Student: The target is a two-component response regulator receiver protein from Anaerolinea.

Target sequence: MKPAILILDDDHPTLELYTRELSDEFVVFPCSSTPEAIPLLAREPLAAVVFEPAMENGGGWEFLQSLADFCIPRHIPIIFCSTQDEHRGEIPPEAGVFLVKPVLPNQLAKTLNQLLHPSSSKSKELSA

Starting nanobody: EVQLVESGGGLVQAGGSLRLSCVASGITLGNKYHAWYRQPPGNERDWVATIQGSKTYYADSVKGRFTVSRDNAKNTLYLQMNSLEPEDTATYYCWDLSRHIWGQGTLVTVSS

A model of the two together, with the target as the first chain:
Amino acid sequence: MKPAILILDDDHPTLELYTRELSDEFVVFPCSSTPEAIPLLAREPLAAVVFEPAMENGGGWEFLQSLADFCIPRHIPIIFCSTQDEHRGEIPPEAGVFLVKPVLPNQLAKTLNQLLHPSSSKSKELSA
Amino acid sequence: EVQLVESGGGLVQAGGSLRLSCVASGITLGNKYHAWYRQPPGNERDWVATIQGSKTYYADSVKGRFTVSRDNAKNTLYLQMNSLEPEDTATYYCWDLSRHIWGQGTLVTVSS
């Protein structure tokens, strides 16, 4: 089964691009608002989250800590994907990684795979 | 120990109103993300409403009829349900996003 990822970004062209380009490897749940993400976080067995905190006129930054609090204990890595990093120091380092836009879909897929398979990649290398 | 305890459910006639409460212990609700969900008999749990700070969000099926609110002094989340319909019959749960914790639920039955 393809791993499920949630992409939260209020830029619709970015959502459409990432959804299209990542769907070969992932089940993509695109969300353009924090309320759209809430039902998915409560119900879906998400493998990772891609999050643009500079959304909803500051609402995304307000959501960041709650999202991290949800994801960290569940080992759900977050890729923070933004042009702005003014609050980067407030991001818990164990929550995930920060990528500065523009981020190409293949870079995003590579980062997702590294986060989801670090020991699997190491195991394959050693086994092979 | 963190607990969410819902109350206020019961039997009500269509067109009536009911107010649900969700009392939190072991955490402070504050301005964080909390939600109401409902599970109709024989169905999956559906999202109803979300509150964060002063912002509220509603499922289309309840907009204009339901209001979520919070009283931080009582550490309590509320769901005011007006113009109830038989389709609103469900067990209602409150949910804390950060800890992914559910209450035990309170049953609402709307009779025609």

Every structure and outcome discussed here is predicted, and none comes from measurement.

The first variant makes the binder edits Y33R and Y57F. Y33 in CDR1 rests against target I38, F63 and S66, and Y57 in CDR2 against target P35. What happens?

Tutor: Predicted binding is far weaker, and the nanobody has no reliable placement on the target. Arginine probably suffers from bringing a charge beside the nonpolar I38 and F63, though its effect cannot be separated from that of Y57F. The starting design remains the baseline, the best design so far, on which each new variant is built.

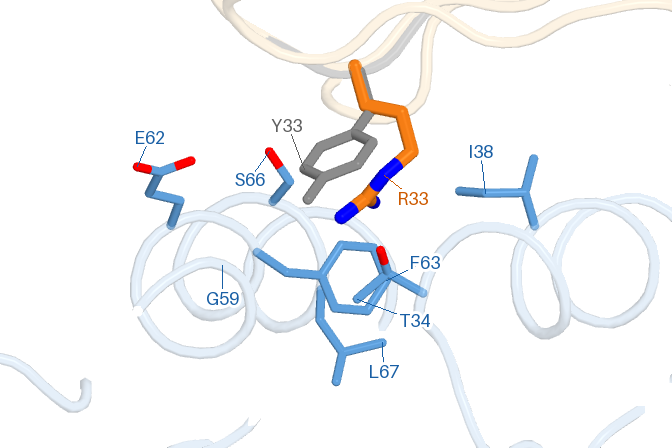
Y33R is overlaid on the baseline pose near target I38, F63 and S66, with the old side chain gray, the new one orange and target residues blue. Throughout, dashed lines are the polar contacts of just the one model drawn; some don't hold up in repeat predictions, and the text doesn't count them.

Student: What about Y57W with R99M? Y57 contacts target P35, while R99 in CDR3 hydrogen-bonds through its backbone to target R74.

Tutor: This pair is expected to enhance affinity, and both edits enter the baseline. W57 still meets P35 and M99 keeps the backbone bond, although binder K32 loses its salt bridge to target D69 and binder Y33 no longer rests on target S66. The larger ring may cover the proline better, or methionine may relieve repulsion from the positive R74.

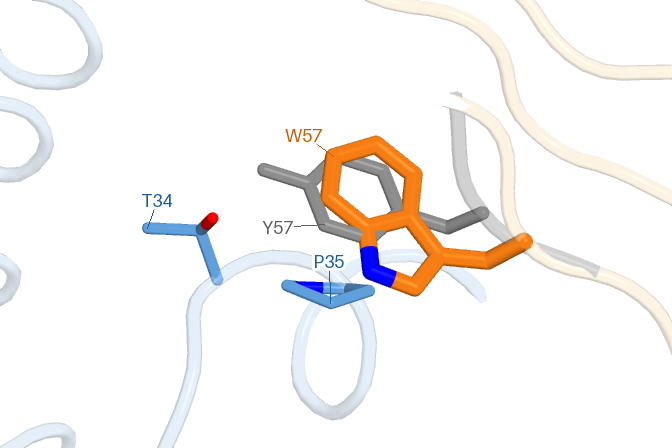
Y57W is shown beside target T34 and P35.

Student: In this baseline, Y33 hydrogen-bonds to target T34 and lies against T34, I38 and F63. L97 in CDR3 sits among target L41, F63, S66 and F70. How do Y33K and L97F fare?

Tutor: They are predicted to be severely damaging, with no dependable bound arrangement. Lysine would put a charge on a largely nonpolar surface, and phenylalanine may be too bulky for the leucine's space. Either could be responsible.

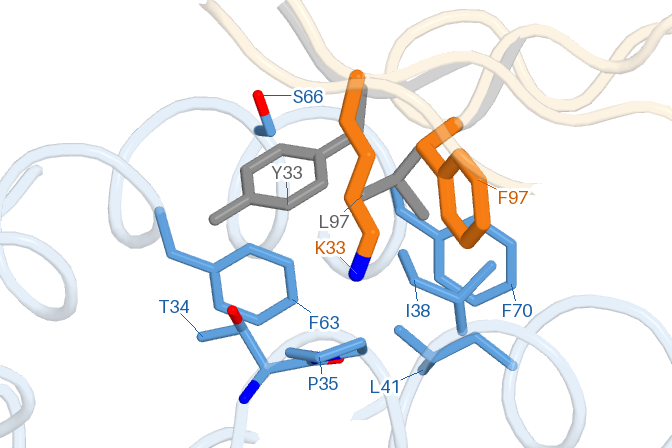
L97F and Y33K are superimposed on the baseline pose among target T34, I38, L41, F63 and F70.

Student: Q52 in CDR2 only grazes target E62, and W57 covers target P35. What do Q52S and W57H do?

Tutor: They are expected to reduce affinity greatly, and the complex is too uncertain for contacts to be read. Since Q52 makes so little contact, I suspect the histidine, which offers the proline a smaller, more polar ring.

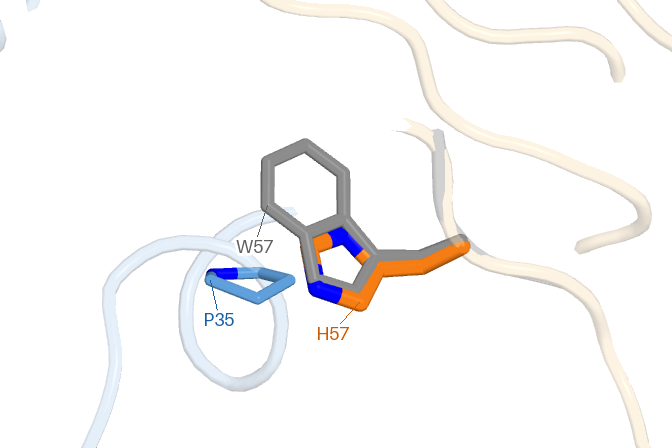
W57H appears next to target P35.

Student: In CDR3, W95 lies against target I38 and A42, and H100 against target A42, F70 and R74. What is the effect of W95L with H100W?

Tutor: Predicted binding is much weaker, and no trustworthy complex emerges. Leucine may be a poor substitute for tryptophan's broad face against the target helix, while the added bulk at binder position 100 could crowd its neighbours.

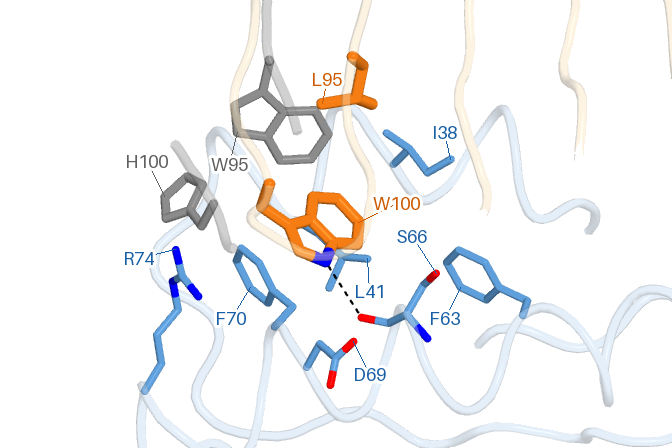
H100W and W95L are drawn with target I38, L41, F70 and R74.

Student: Suppose the edits are W57F and W95F, where the tryptophans touch target P35 and target I38 and A42, respectively.

Tutor: That variant is predicted to be highly deleterious, leaving the binding geometry unresolved. Both positions stay aromatic, which suggests that at least one depends on tryptophan's size or shape.

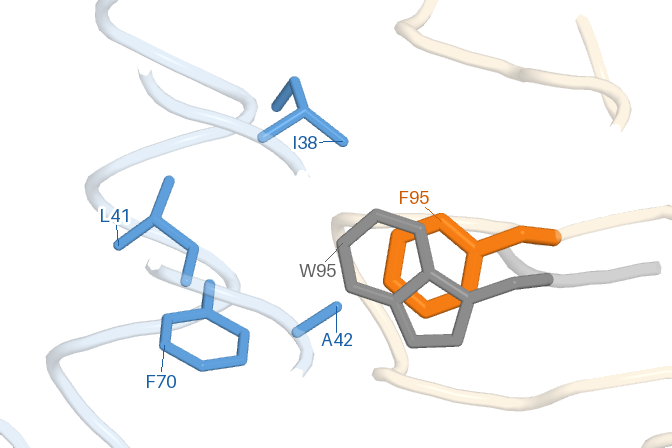
W95F is shown with target I38, L41, A42 and F70.

Student: How about L97W and M99Q? L97 contacts target L41, F63, S66 and F70, and M99 has the backbone bond to target R74.

Tutor: A large loss of affinity is expected, and the new contacts cannot be assigned. Glutamine can offer the same backbone bond, so the likelier cause is a large, rigid ring in a space that suits leucine.

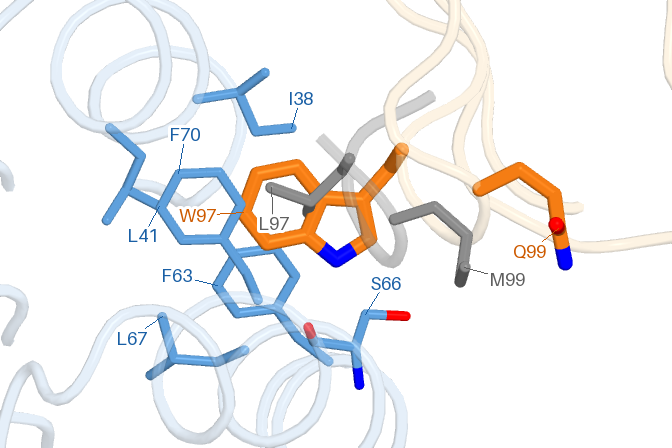
L97W and M99Q appear with target L41, F63, S66 and F70.

Student: K32 in CDR1 now only brushes target S66 and D69, while Y33 bonds to target T34 and leans on I38 and F63. What comes of K32L with Y33W?

Tutor: Predicted binding is weaker, so the baseline stands. L32 skims S66, and W33 contacts target T34, P35, I38 and F63 but makes no hydrogen bond to T34. Binder S98 also loses its packing against D69. Broader nonpolar contact apparently does not make up for those losses, and removing the positive charge near D69 may add to the cost.

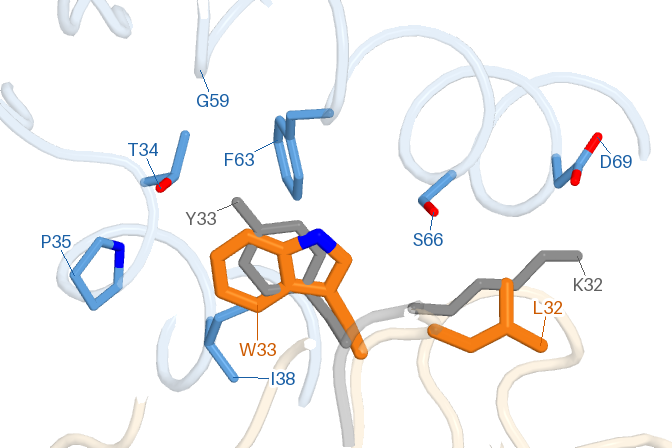
Y33W and K32L are shown near target T34, P35, I38, F63, S66 and D69.

Student: And Y33F with L97I? That removes the hydroxyl from the tyrosine bonded to target T34, and reshapes the side chain touching target L41, F63, S66 and F70.

Tutor: The pair is predicted to be very damaging. F33 keeps target I38 and F63 but loses T34, and I97 keeps its partners except S66. Binder Y37 comes away from target A42, while binder Q52 gains a hydrogen bond to target E62. The lost T34 bond and isoleucine's branching nearer the backbone are both plausible causes, even though the edits look conservative.

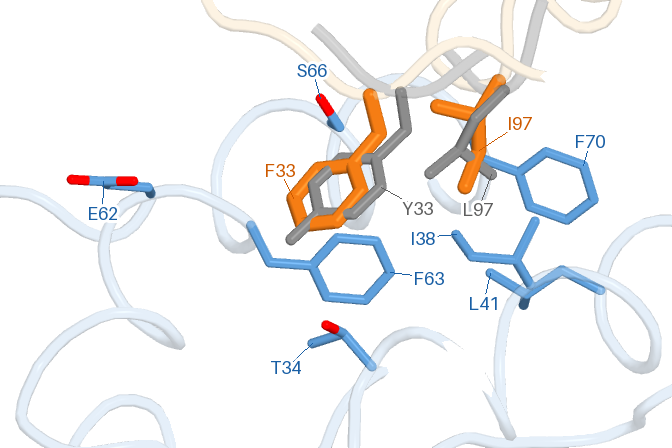
Y33F and L97I are drawn among target T34, I38, L41, F63, S66 and F70.

Student: S98 in CDR3 hydrogen-bonds to target S66 and touches D69. What if S98K is combined with W57H, at the tryptophan on target P35?

Tutor: This is expected to reduce affinity sharply, and the nanobody cannot be placed with confidence. Lysine might seem a good partner for D69, but it may not reproduce serine's short-range bond. Both variants containing W57H fare poorly, however, so the lysine need not be the cause.

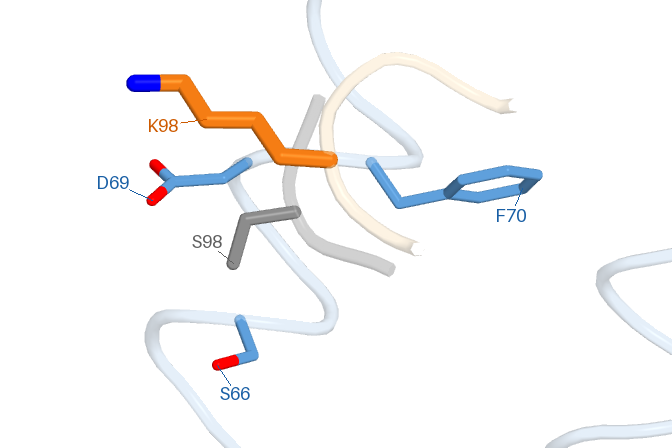
S98K is shown beside target S66, D69 and F70.

Student: What do the predictions say about Y33L and Q52Y? Y33 engages target T34, I38 and F63, whereas Q52 hardly reaches target E62.

Tutor: They point to far weaker binding, without a well-defined complex. Leucine stays nonpolar, but its side chain cannot hydrogen-bond to T34, and a ring at binder position 52 may be hard to accommodate.

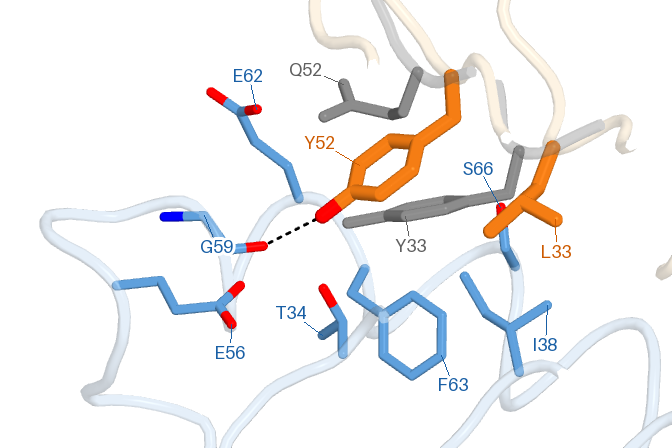
Y33L and Q52Y appear near target T34, I38, E62 and F63.

Student: T50 in CDR2 makes only faint contact with target I38, and L97 nestles against target L41, F63, S66 and F70. How does T50P with L97Y turn out?

Tutor: It is predicted to be strongly deleterious, and there is no credible interface to inspect. Proline removes a backbone hydrogen-bond donor and could distort the strand leading into CDR2. Tyrosine would bring bulk and a polar hydroxyl to a mostly hydrophobic patch.

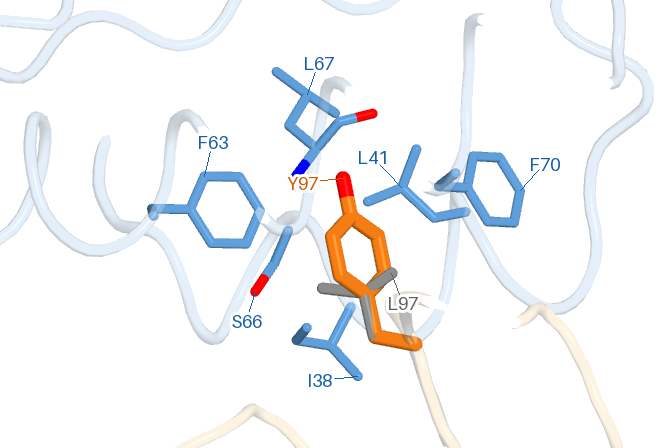
L97Y is overlaid on the baseline pose beside target L41, F63, S66 and F70.

Student: Take Y33F with L97R. The old side chains both touch target F63, with Y33 also reaching T34 and I38, and L97 reaching L41, S66 and F70.

Tutor: Expected affinity falls steeply, and the binding mode is uncertain. Burying arginine's charge among leucine and phenylalanine side chains is probably costly, and F33 again lacks the hydroxyl for bonding to T34.

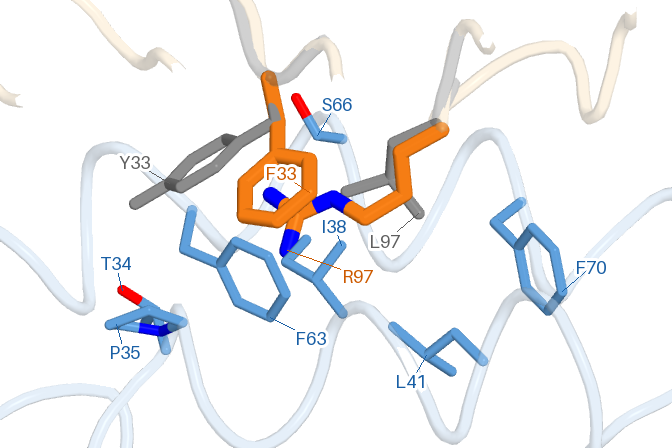
L97R and Y33F are superimposed on the baseline pose with target T34, I38, L41, F63 and F70.

Student: What about W95F and L97I? W95 lies on target I38 and A42, next to where L97 meets target L41, F63, S66 and F70.

Tutor: Together they are predicted to be highly damaging, with no reliable contacts to compare. Both replacements are hydrophobic, so shape seems to matter at one or both positions. Each edit has appeared in another poor variant, but never alone.

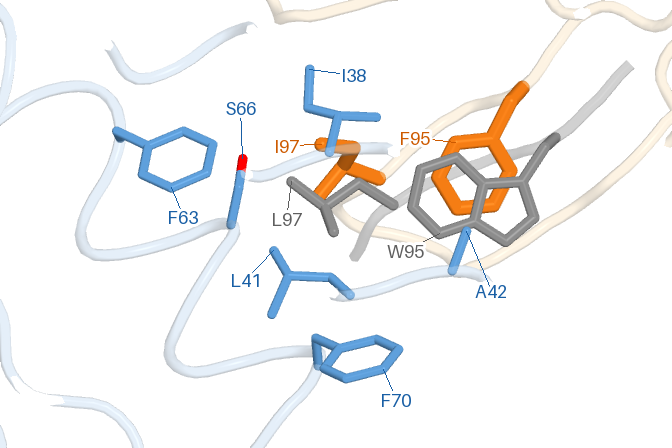
L97I and W95F are shown against target I38, L41, A42, F63 and F70.

Student: How does W57Y with L97F compare? These replace the tryptophan on target P35 and the leucine on target L41, F63, S66 and F70.

Tutor: Predicted binding is much weaker than for the baseline, and the nanobody's position is unsettled. Tyrosine at 57 is compatible with a defined complex in the starting design, which casts more suspicion on L97F, though giving up tryptophan may contribute.

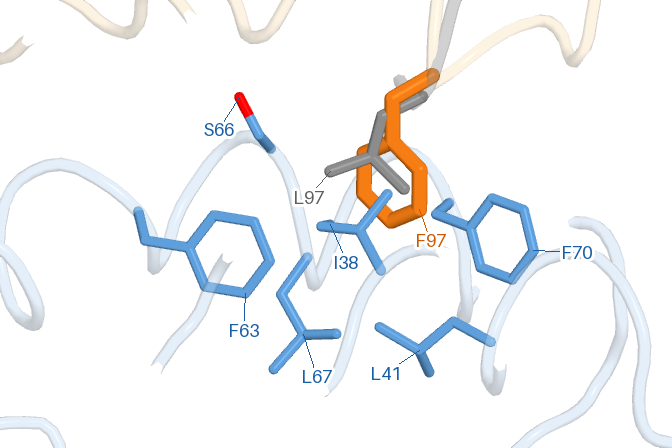
L97F is drawn among target L41, F63, S66 and F70.

Student: Consider Y33M with T50Q. Y33 hydrogen-bonds to target T34 and rests on T34, I38 and F63, while T50 just brushes I38.

Tutor: This variant is predicted to be beneficial and becomes the baseline. M33 keeps contact with I38 and F63, and its backbone hydrogen-bonds to target S66. Q50 now supplies the bond to T34 and touches target P35. Elsewhere, binder K32 regains its salt bridge to target D69, binder W47 reaches P35, and binder Q52 bonds to the backbone of target G59, although binder Y37 loses target A42.

The edits may divide tyrosine's job, with flexible methionine filling the nonpolar space and glutamine, longer than threonine, reaching the polar partner. Neither can be credited alone.

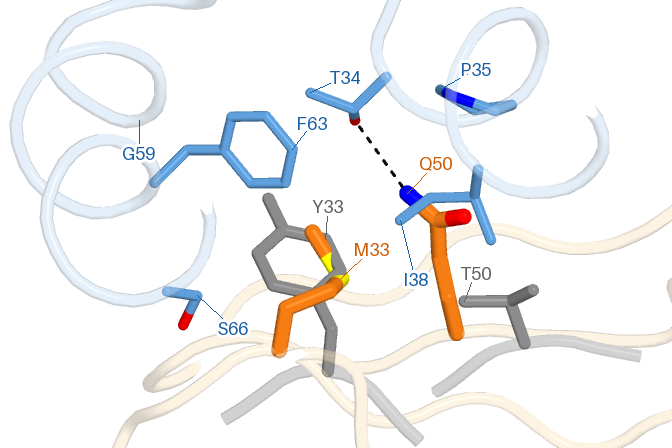
Y33M and T50Q are shown with target T34, P35, I38, G59, F63 and S66.

Student: Q52 now bonds to the backbone of target G59 and F63 and lies against E62 and F63. S98 touches and hydrogen-bonds to target D69. What follows from Q52W and S98P?

Tutor: They are expected to reduce affinity greatly, and no convincing complex forms in the prediction, so neither is kept. Tryptophan probably cannot reproduce the glutamine amide's bonds, while proline removes serine's hydroxyl and may bend CDR3 out of shape.

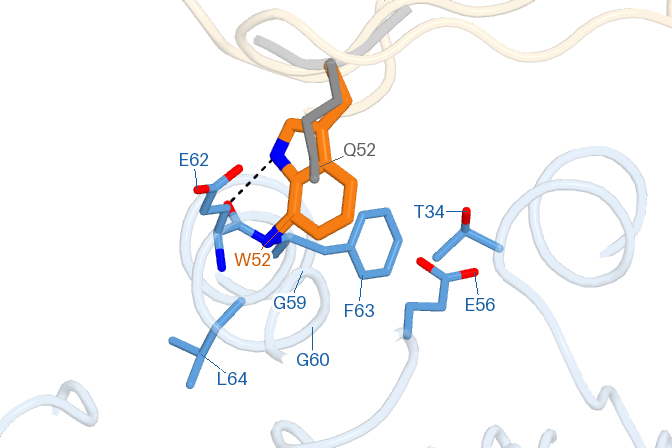
Q52W appears near target E56, G59, E62 and F63.

Student: Which design comes out best overall?

Tutor: The one carrying Y33M, T50Q, Y57W and R99M. Its predicted binding is far stronger than the starting design's, and its interface is modelled with confidence.

Final sequence: EVQLVESGGGLVQAGGSLRLSCVASGITLGNKMHAWYRQPPGNERDWVAQIQGSKTWYADSVKGRFTVSRDNAKNTLYLQMNSLEPEDTATYYCWDLSMHIWGQGTLVTVSS

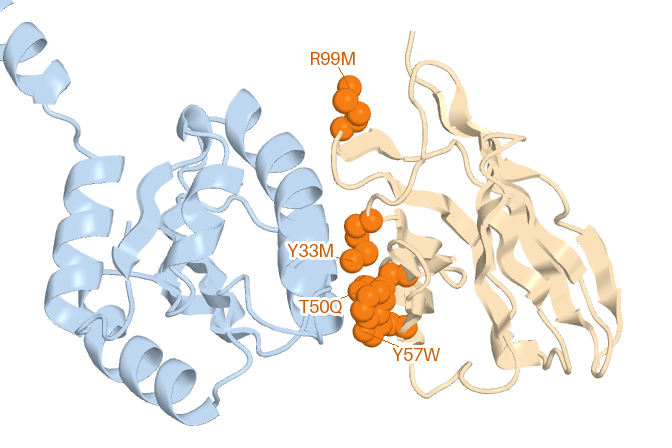
The final complex shows the target in pale blue and the binder in pale orange, with side chains that differ from the start as orange spheres.

Student: What does this target want from a binder?

Tutor: The predictions favor closely fitted nonpolar side chains on the helical surface formed by target P35, I38, L41, A42, F63 and F70. In the binder, that means tryptophan at 57 over P35, tryptophan at 95 on I38 and A42, leucine at 97 among L41, F63 and F70, and methionine at 33 on I38 and F63, paired with glutamine at 50. Binder H100 and the framework residues Y37 and W47 extend that coverage.

Around it, they favor polar partners: binder Q50 for target T34, Q52 and K55 for the target backbone, and K32 and S98 for target D69. Binder position 99 bonds to target R74 through its backbone, and a neutral side chain may suit it.

They argue against charge at binder positions 33 and 97, rings or isoleucine at 97, smaller residues at 57 and 95, large rings at 52, proline at 50 or 98, and giving up the bond to target T34 without a replacement. Because every edit comes paired with another, each of these preferences remains an inference.